# A nanobody against a molybdopterin synthase sulfur carrier subunit

A glutamate set between two valines marks this site, on a strand beside a greasy helical patch. The target is the molybdopterin synthase sulfur carrier subunit from Planctomycetota. All structures here are computed, not measured, so every effect on binding is a prediction.

Target sequence: MQVKVLLFAAAKEAAGCDSISVEVPDDASAGEVADALAGVLPSIVDLMPSCRLAIDNEYVGRDTIVSAGHEIALIPPVSGG

Starting nanobody: QVQLVESGGGSAQPGGSLRLSCAVSGSLSDIYIMGWFRQAPGKQRELVARIDSGGVVLNYADSVKGRFTISRDNGWNTVYLQSNSLKPEDSAVYYCNVYDYDPAELLIRIYWGQGTQVTVSS

Predicted complex (target, then binder):
């Protein structure tokens, strides 16, 4: 199945695009999808540990199983300054 | 289509060595990462080592540093894991994987092998 990762703010700027899809086997976790993104995009790897993952506007843990049709938002931290 | 086939697993004595191989068939893009993971019974799957498409080692798990070496054959899509100074805690199913990125489609594909068992006597 394909899972779309939506990229915002610093993540969008680092990746140079607003979304990237990941083709995963069924029952893949959100963390597995995020790790694949960081593995192939060195511009985003330093940012990734600070990012949160969200599905349907709710933050999810890395162990959360993704379903077909889900879109995962990669949300970088809000700069306090 | 891409397929991964692991080999080289088996039994070893403590202090022994095994060389794991992962043959990759099919077409990969210019941007991909190959790696080895392992999973012991009752434990979570853990990263062992990663290497990029240019042959640069990206990282090793702390538990294998100085004992394991990841490498690849540049003329053939094969990645190796040389596993030296084996310990009983290294016993696990070892999986090869590839993250393959197609920037024209903005698409990452993930491929896994079926795994090869490594058993180190206690």
């Amino acid at each position: 199945m394909q899972v779309k990762v939506l990229l915002f703010a610093a993540a969008k700027e680092a990746a140079g695009c607003d979304s990237i899809s990941v083709e995963v086997p069924d029952d893949a976790s959100a963390g597995e999808v995020a790790d694949a993104l960081a593995g192939v995009l060195p511009s985003i790897v330093d940012l990734m540990p600070s990012c949160r993952l969200a599905i349907d506007n709710e933050y999810v843990g890395r162990d959360t199983i993704v379903s077909a049709g889900h879109e995962i938002a990669l949300i970088p931290p809000v700069s306090g300054g | 289509q891409v397929q991964l086939v692991e080999s080289g697993g088996g039994s070893a004595q403590p202090g022994g060595s095994l060389r794991l191989s992962c043959a990759v068939s099919g077409s990969l893009s210019d941007i991909y990462i190959m790696g080895w993971f392992r999973q012991a019974p009752g434990k979570q799957r853990e990263l062992v080592a990663r290497i990029d498409s240019g042959g640069v080692v990206l990282n090793y798990a702390d538990s294998v540093k100085g004992r394991f070496t990841i490498s690849r054959d540049n003329g053939w899509n094969t990645v190796y894991l040389q596993s030296n100074s084996l310990k009983p805690e290294d016993s696990a199913v070892y999986y090869c994987n590839v993250y393959d990125y197609d920037p024209a489609e903005l698409l990452i594909r993930i491929y896994w092998g079926q795994g090869t068992q490594v058993t180190v006597s206690s």

Numbering runs sequentially along each chain, not by an antibody scheme. Initially, the binder's CDR3 pairs backbone to backbone with target S21 and E23, while CDR1 touches target G39 and V40. Each round makes replacements in the reference, the best design so far.

## What does I33L/I110L do to the starting design?

It is predicted to boost binding and becomes the reference. In CDR1, L33 keeps target G39 but releases V40. In CDR3, L110 trades target V22 and A36 for E23, V24 and P25, still hydrogen bonding to E23. Leucine may fit that stretch better, though neither replacement is tested alone.

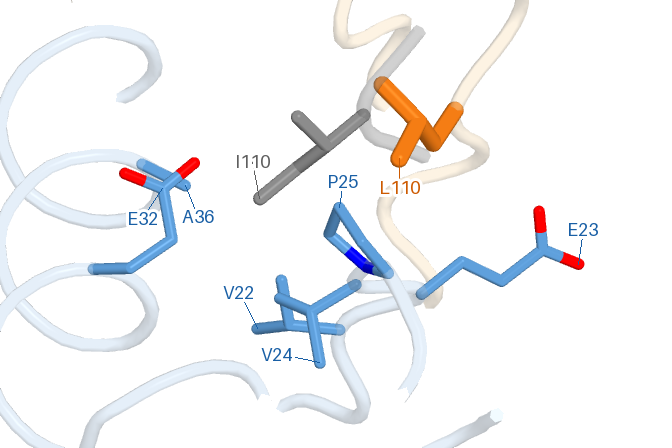
I110L near target V22–P25, with the old side chain gray, the new one orange and target residues blue. The close-ups each come from a single predicted structure, whose polar contacts are dashed; some don't hold up in repeat predictions, and the text doesn't count them.

## How does Y101F/I108R/R109P fare?

This CDR3 trio is predicted to diminish binding sharply, leaving no reliable pose. Previously, Y101 meets target I20, V40 and L41, I108 sits among I20, V22, L37 and V40, and R109 touches E23. Arginine probably suits that oily patch poorly, and proline may disturb the strand pairing.

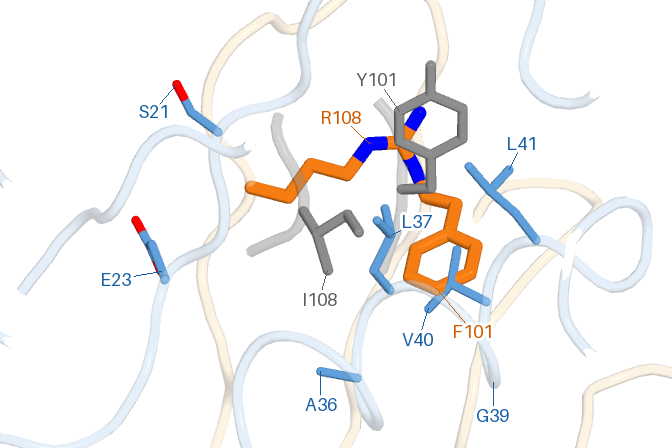
I108R/Y101F laid onto the earlier pose, near target S21, E23 and G39–L41.

## What comes of D52N/R109Q?

A predicted boost in binding makes this the new reference. CDR2 position 52 only grazes target G39 before and after, while Q109 has less contact with target E23 than arginine did. The contacts do not explain the gain.

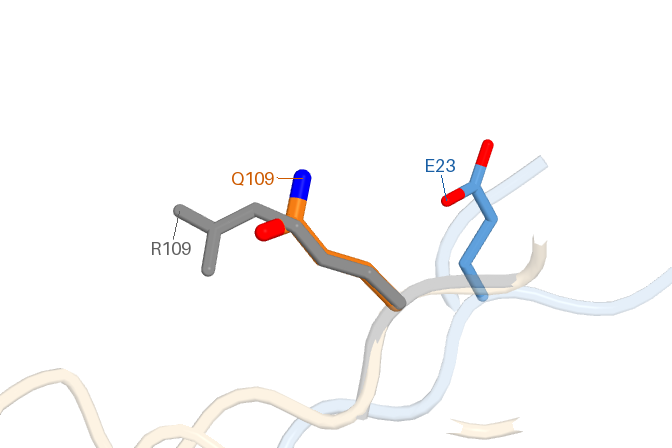
R109Q beside target E23.

## What about I31S/G54D?

Binding is predicted to diminish greatly, and the model finds no dependable pose. Serine removes the greasy CDR1 side chain that rests on target V40. G54, in CDR2, has no steady contact, but aspartate could restrict the loop and adds charge near an acidic target. Either replacement might be responsible.

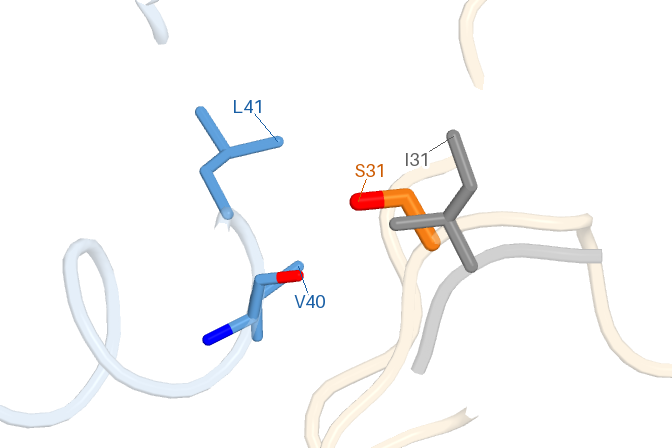
I31S laid onto the earlier pose, near target V40 and L41.

## And I31S/L106P?

This pair is also predicted to diminish binding steeply, with no settled pose. Besides trimming the side chain against target V40, it changes L106, which touches target C17 and shares a backbone hydrogen bond with S21. Proline stiffens CDR3 there, but its share of the loss is unclear.

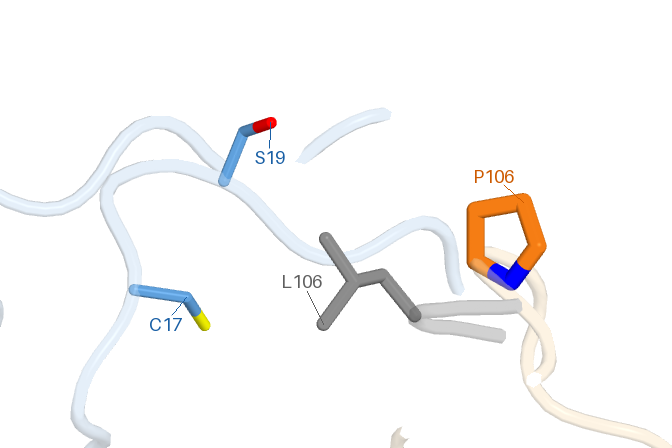
L106P laid onto the earlier pose, near target C17 and S19.

## Where does R50N/Y99I lead?

It is predicted to diminish binding. In the reference, R50 of CDR2 forms a salt bridge with target E32, and Y99 of CDR3 hydrogen bonds to the same glutamate. N50 makes no steady contact, and I99 offers only nonpolar contact with target A36 and V40. Losing these polar links, along with a shift in binder L110's contacts, plausibly explains the drop.

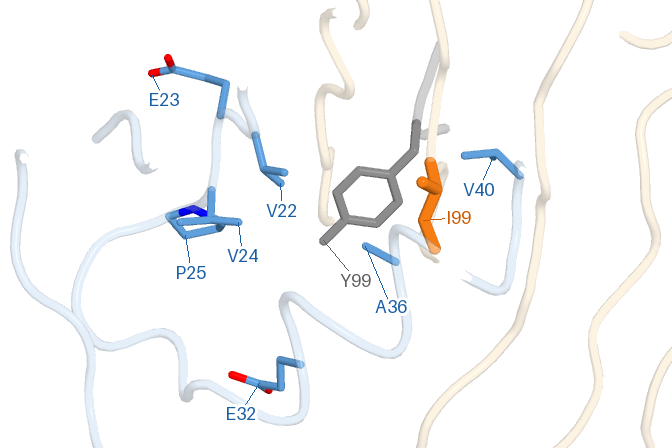
Y99I near target E32, A36 and V40.

## What happens with I31S/L106P/Q109R?

The trio is predicted to boost binding and takes over as the reference. S31 only brushes target V40, P106 moves from target C17 to I20 while keeping the S21 hydrogen bond, and R109 lies against target E23.

Only Q109R separates this variant from I31S/L106P, so arginine makes the difference in this background. Its long, positive side chain may steady the loop beside the glutamate, although no salt bridge is modelled. Proline can still pair with S21, presumably through its carbonyl oxygen.

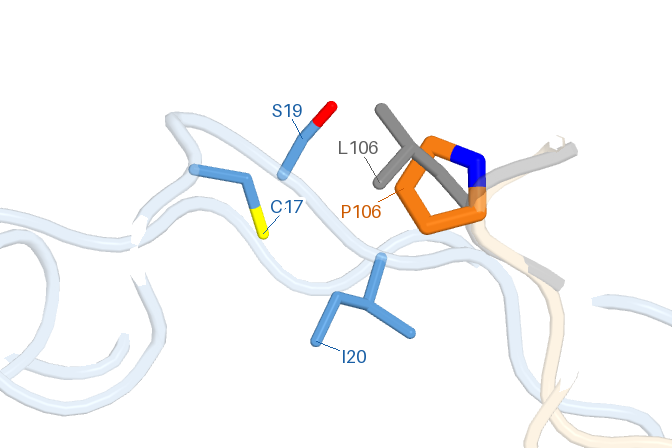
L106P near target C17, S19 and I20.

## How does D100A/L110P turn out?

Predicted binding diminishes heavily, and the pose shifts. CDR3 position 100 has no steady contact either way. P110 still touches target E23 but loses the hydrogen bond to it, plus the contacts with V24 and P25. Proline's missing amide hydrogen is a likely cause, though D100A could alter the loop too.

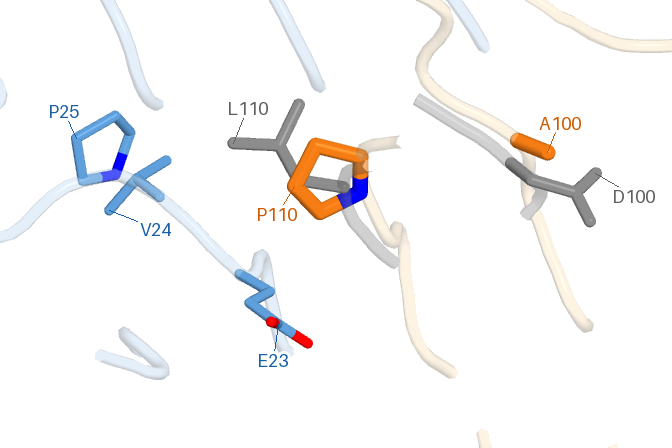
L110P/D100A with target E23, V24 and P25.

## What is the effect of L33I/L58K?

Predicted binding stays about level, and the reference stands. I33 meets target G39 as leucine does, while CDR2 position 58 swaps a faint touch on G39 for one on target V45. Binder R50 loses its salt bridge with target E32, suggesting that this link is not essential by itself.

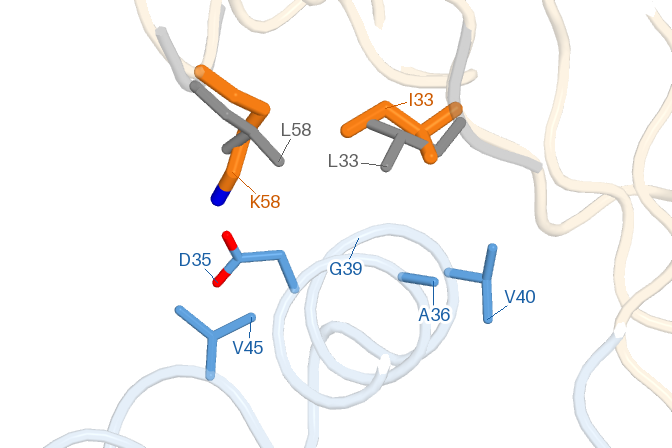
L33I/L58K near target G39, V40 and V45.

## What does S31T/L58I/P106L bring?

It is predicted to leave binding much the same, so it is not kept. T31 rests on target V40, I58 has no steady contact, and L106 returns from target I20 to C17. Binder R50 and Y99 lose their bonds to target E32, but L33 and Y99 gain nonpolar contacts, which may compensate.

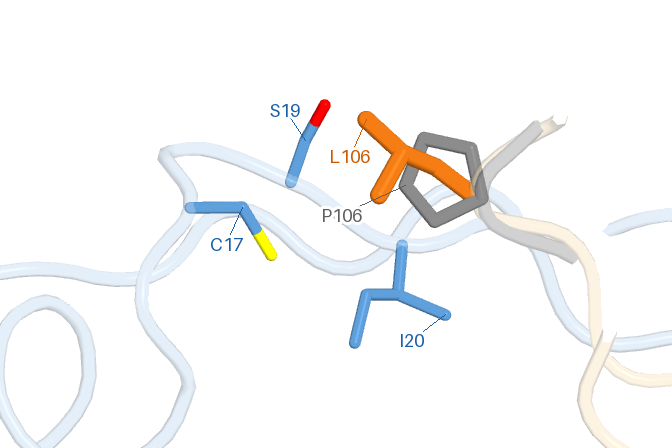
P106L near target C17, S19 and I20.

## How about R50G/Y101L?

The pair is predicted to diminish binding. Glycine removes the salt bridge to target E32, and binder Y99 loses its hydrogen bond there too. L101 only skims target I20, V40 and L41, which tyrosine covers. Since the previous round tolerates losing the E32 bonds, the missing ring may matter, though it is not isolated.

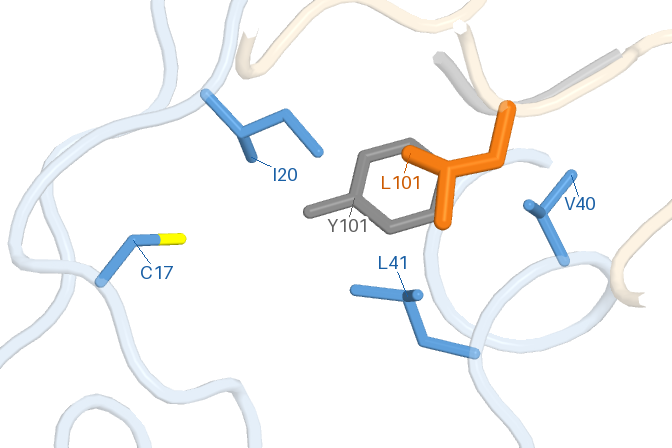
Y101L near target I20, V40 and L41.

## What follows from L107H/R109Q/L110M?

Binding is predicted to diminish drastically, with no trustworthy pose. All three positions line the target strand: L107 at S21, R109 at E23, and L110 from E23 to P25. Glutamine at 109 again accompanies S31 and P106, an unfavorable combination earlier, so histidine and methionine cannot be judged separately.

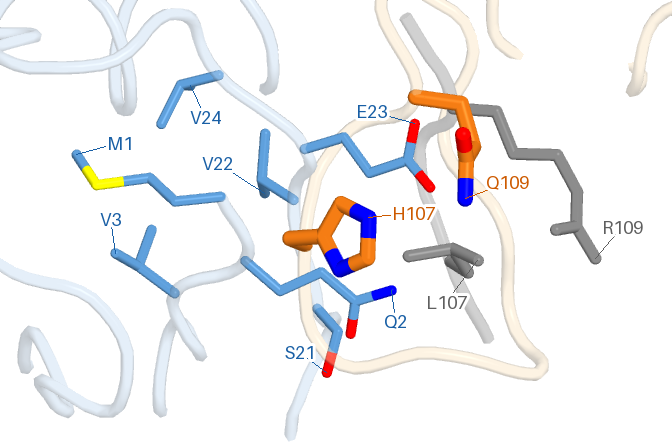
L107H/R109Q laid onto the earlier pose, near target Q2 and S21–V24.

## Where does P106H/R109K land?

Binding is predicted to be roughly unchanged, and the reference remains. H106 touches target C17 instead of I20 and preserves the backbone bond to S21. K109 lies against target E23 as arginine does, consistent with a long, positive side chain suiting this spot.

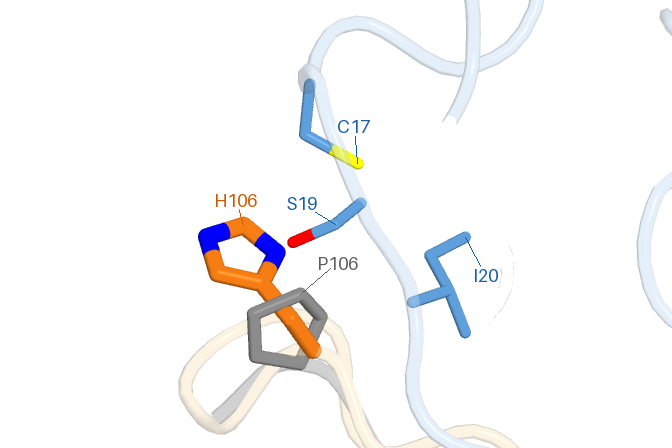
P106H near target C17, S19 and I20.

## What does Y99G/P106V/I108H yield?

It is predicted to diminish binding severely, and no clear pose emerges. Glycine strips away the tyrosine that reaches target E32 and A36, while histidine brings a polar ring to the patch around target V22 and L37. Both seem likelier causes than valine beside target I20, since position 106 accepts varied residues.

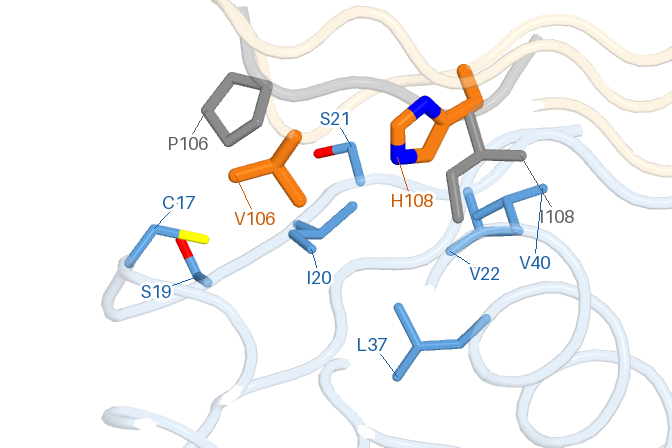
I108H/P106V laid onto the earlier pose, near target I20, V22, L37 and V40.

## And L33F/I108T?

Predicted binding diminishes by a wide margin, again without a credible pose. Phenylalanine may crowd target G39, where leucine fits. Threonine keeps isoleucine's branching but is smaller and polar, probably a poor match for target I20, V22, L37 and V40.

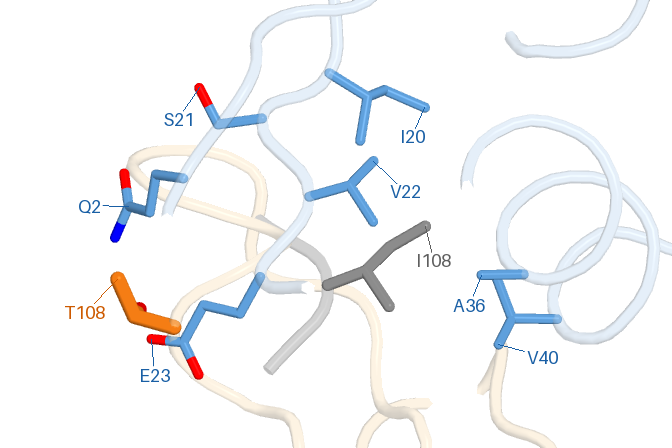
I108T laid onto the earlier pose, near target I20, V22 and V40.

## How does L33K/L58W do?

It is predicted to diminish binding greatly. K33 adds target V40 to its G39 contact, and W58 goes from leucine's faint touch to lying across target G39, P42 and V45. However, binder R50 and Y99 lose their bonds to E32. A charge against the greasy helix may be costly, but the contacts alone do not explain so large a drop.

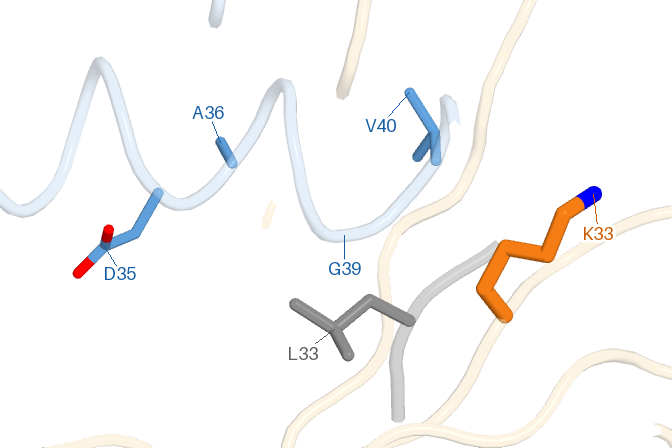
L33K near target D35, A36, G39 and V40.

## What results from L33P/L107V/L110Q?

Binding is predicted to diminish sharply. P33 touches target G39 and now V40, and V107 keeps the contact with target S21. Q110 hydrogen bonds to the target's E23 backbone but gives up leucine's packing along E23–P25. The E32 bonds and binder P106's contact with target I20 also vanish, so several losses may add up.

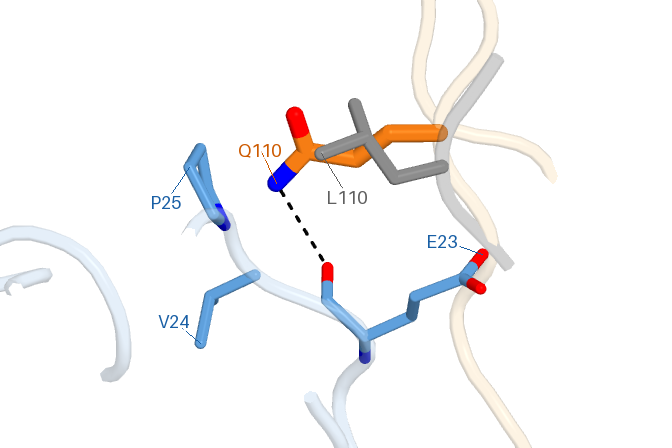
L110Q beside target E23, V24 and P25.

## Which design comes out best?

The reference from the I31S/L106P/Q109R round does, with a confidently modelled interface and a large predicted boost in binding over the start. It carries I31S/I33L/D52N/L106P/I110L, with position 109 back at its original arginine.

Final nanobody: QVQLVESGGGSAQPGGSLRLSCAVSGSLSDSYLMGWFRQAPGKQRELVARINSGGVVLNYADSVKGRFTISRDNGWNTVYLQSNSLKPEDSAVYYCNVYDYDPAEPLIRLYWGQGTQVTVSS

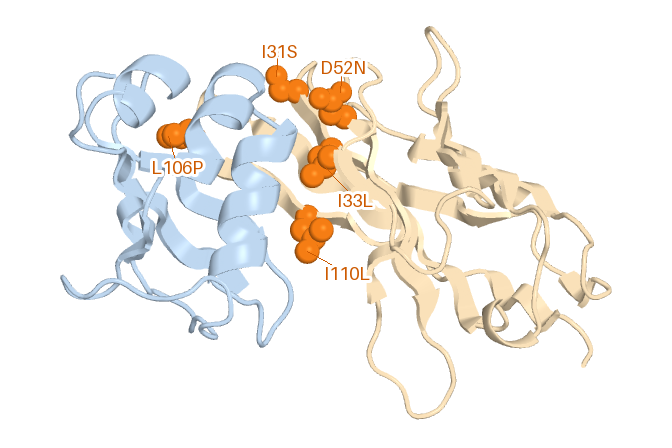
The final complex, target pale blue and binder pale orange, with side chains that differ from the start as orange spheres.

## What does this target want from a binder?

The predictions favor a CDR3 that pairs with target S21 and E23 through the backbone at positions 106, 108 and 110. They favor a branched hydrophobic residue at 108 for target I20, V22, L37 and V40, tyrosine at 101 over I20, V40 and L41, and leucine at 110 along E23–P25.

Arginine or lysine suits position 109 beside target E23, and leucine or isoleucine suits 33 against G39. Binder R50 and Y99 provide polar partners for target E32, though other contacts may offset losing those bonds. Position 106 accepts proline, leucine or histidine.

The predictions argue against polar or charged residues at 108, proline at 109 or 110, and glutamine at 109 alongside S31 and P106. Most of these preferences are inferred from replacements made together, so they remain tentative.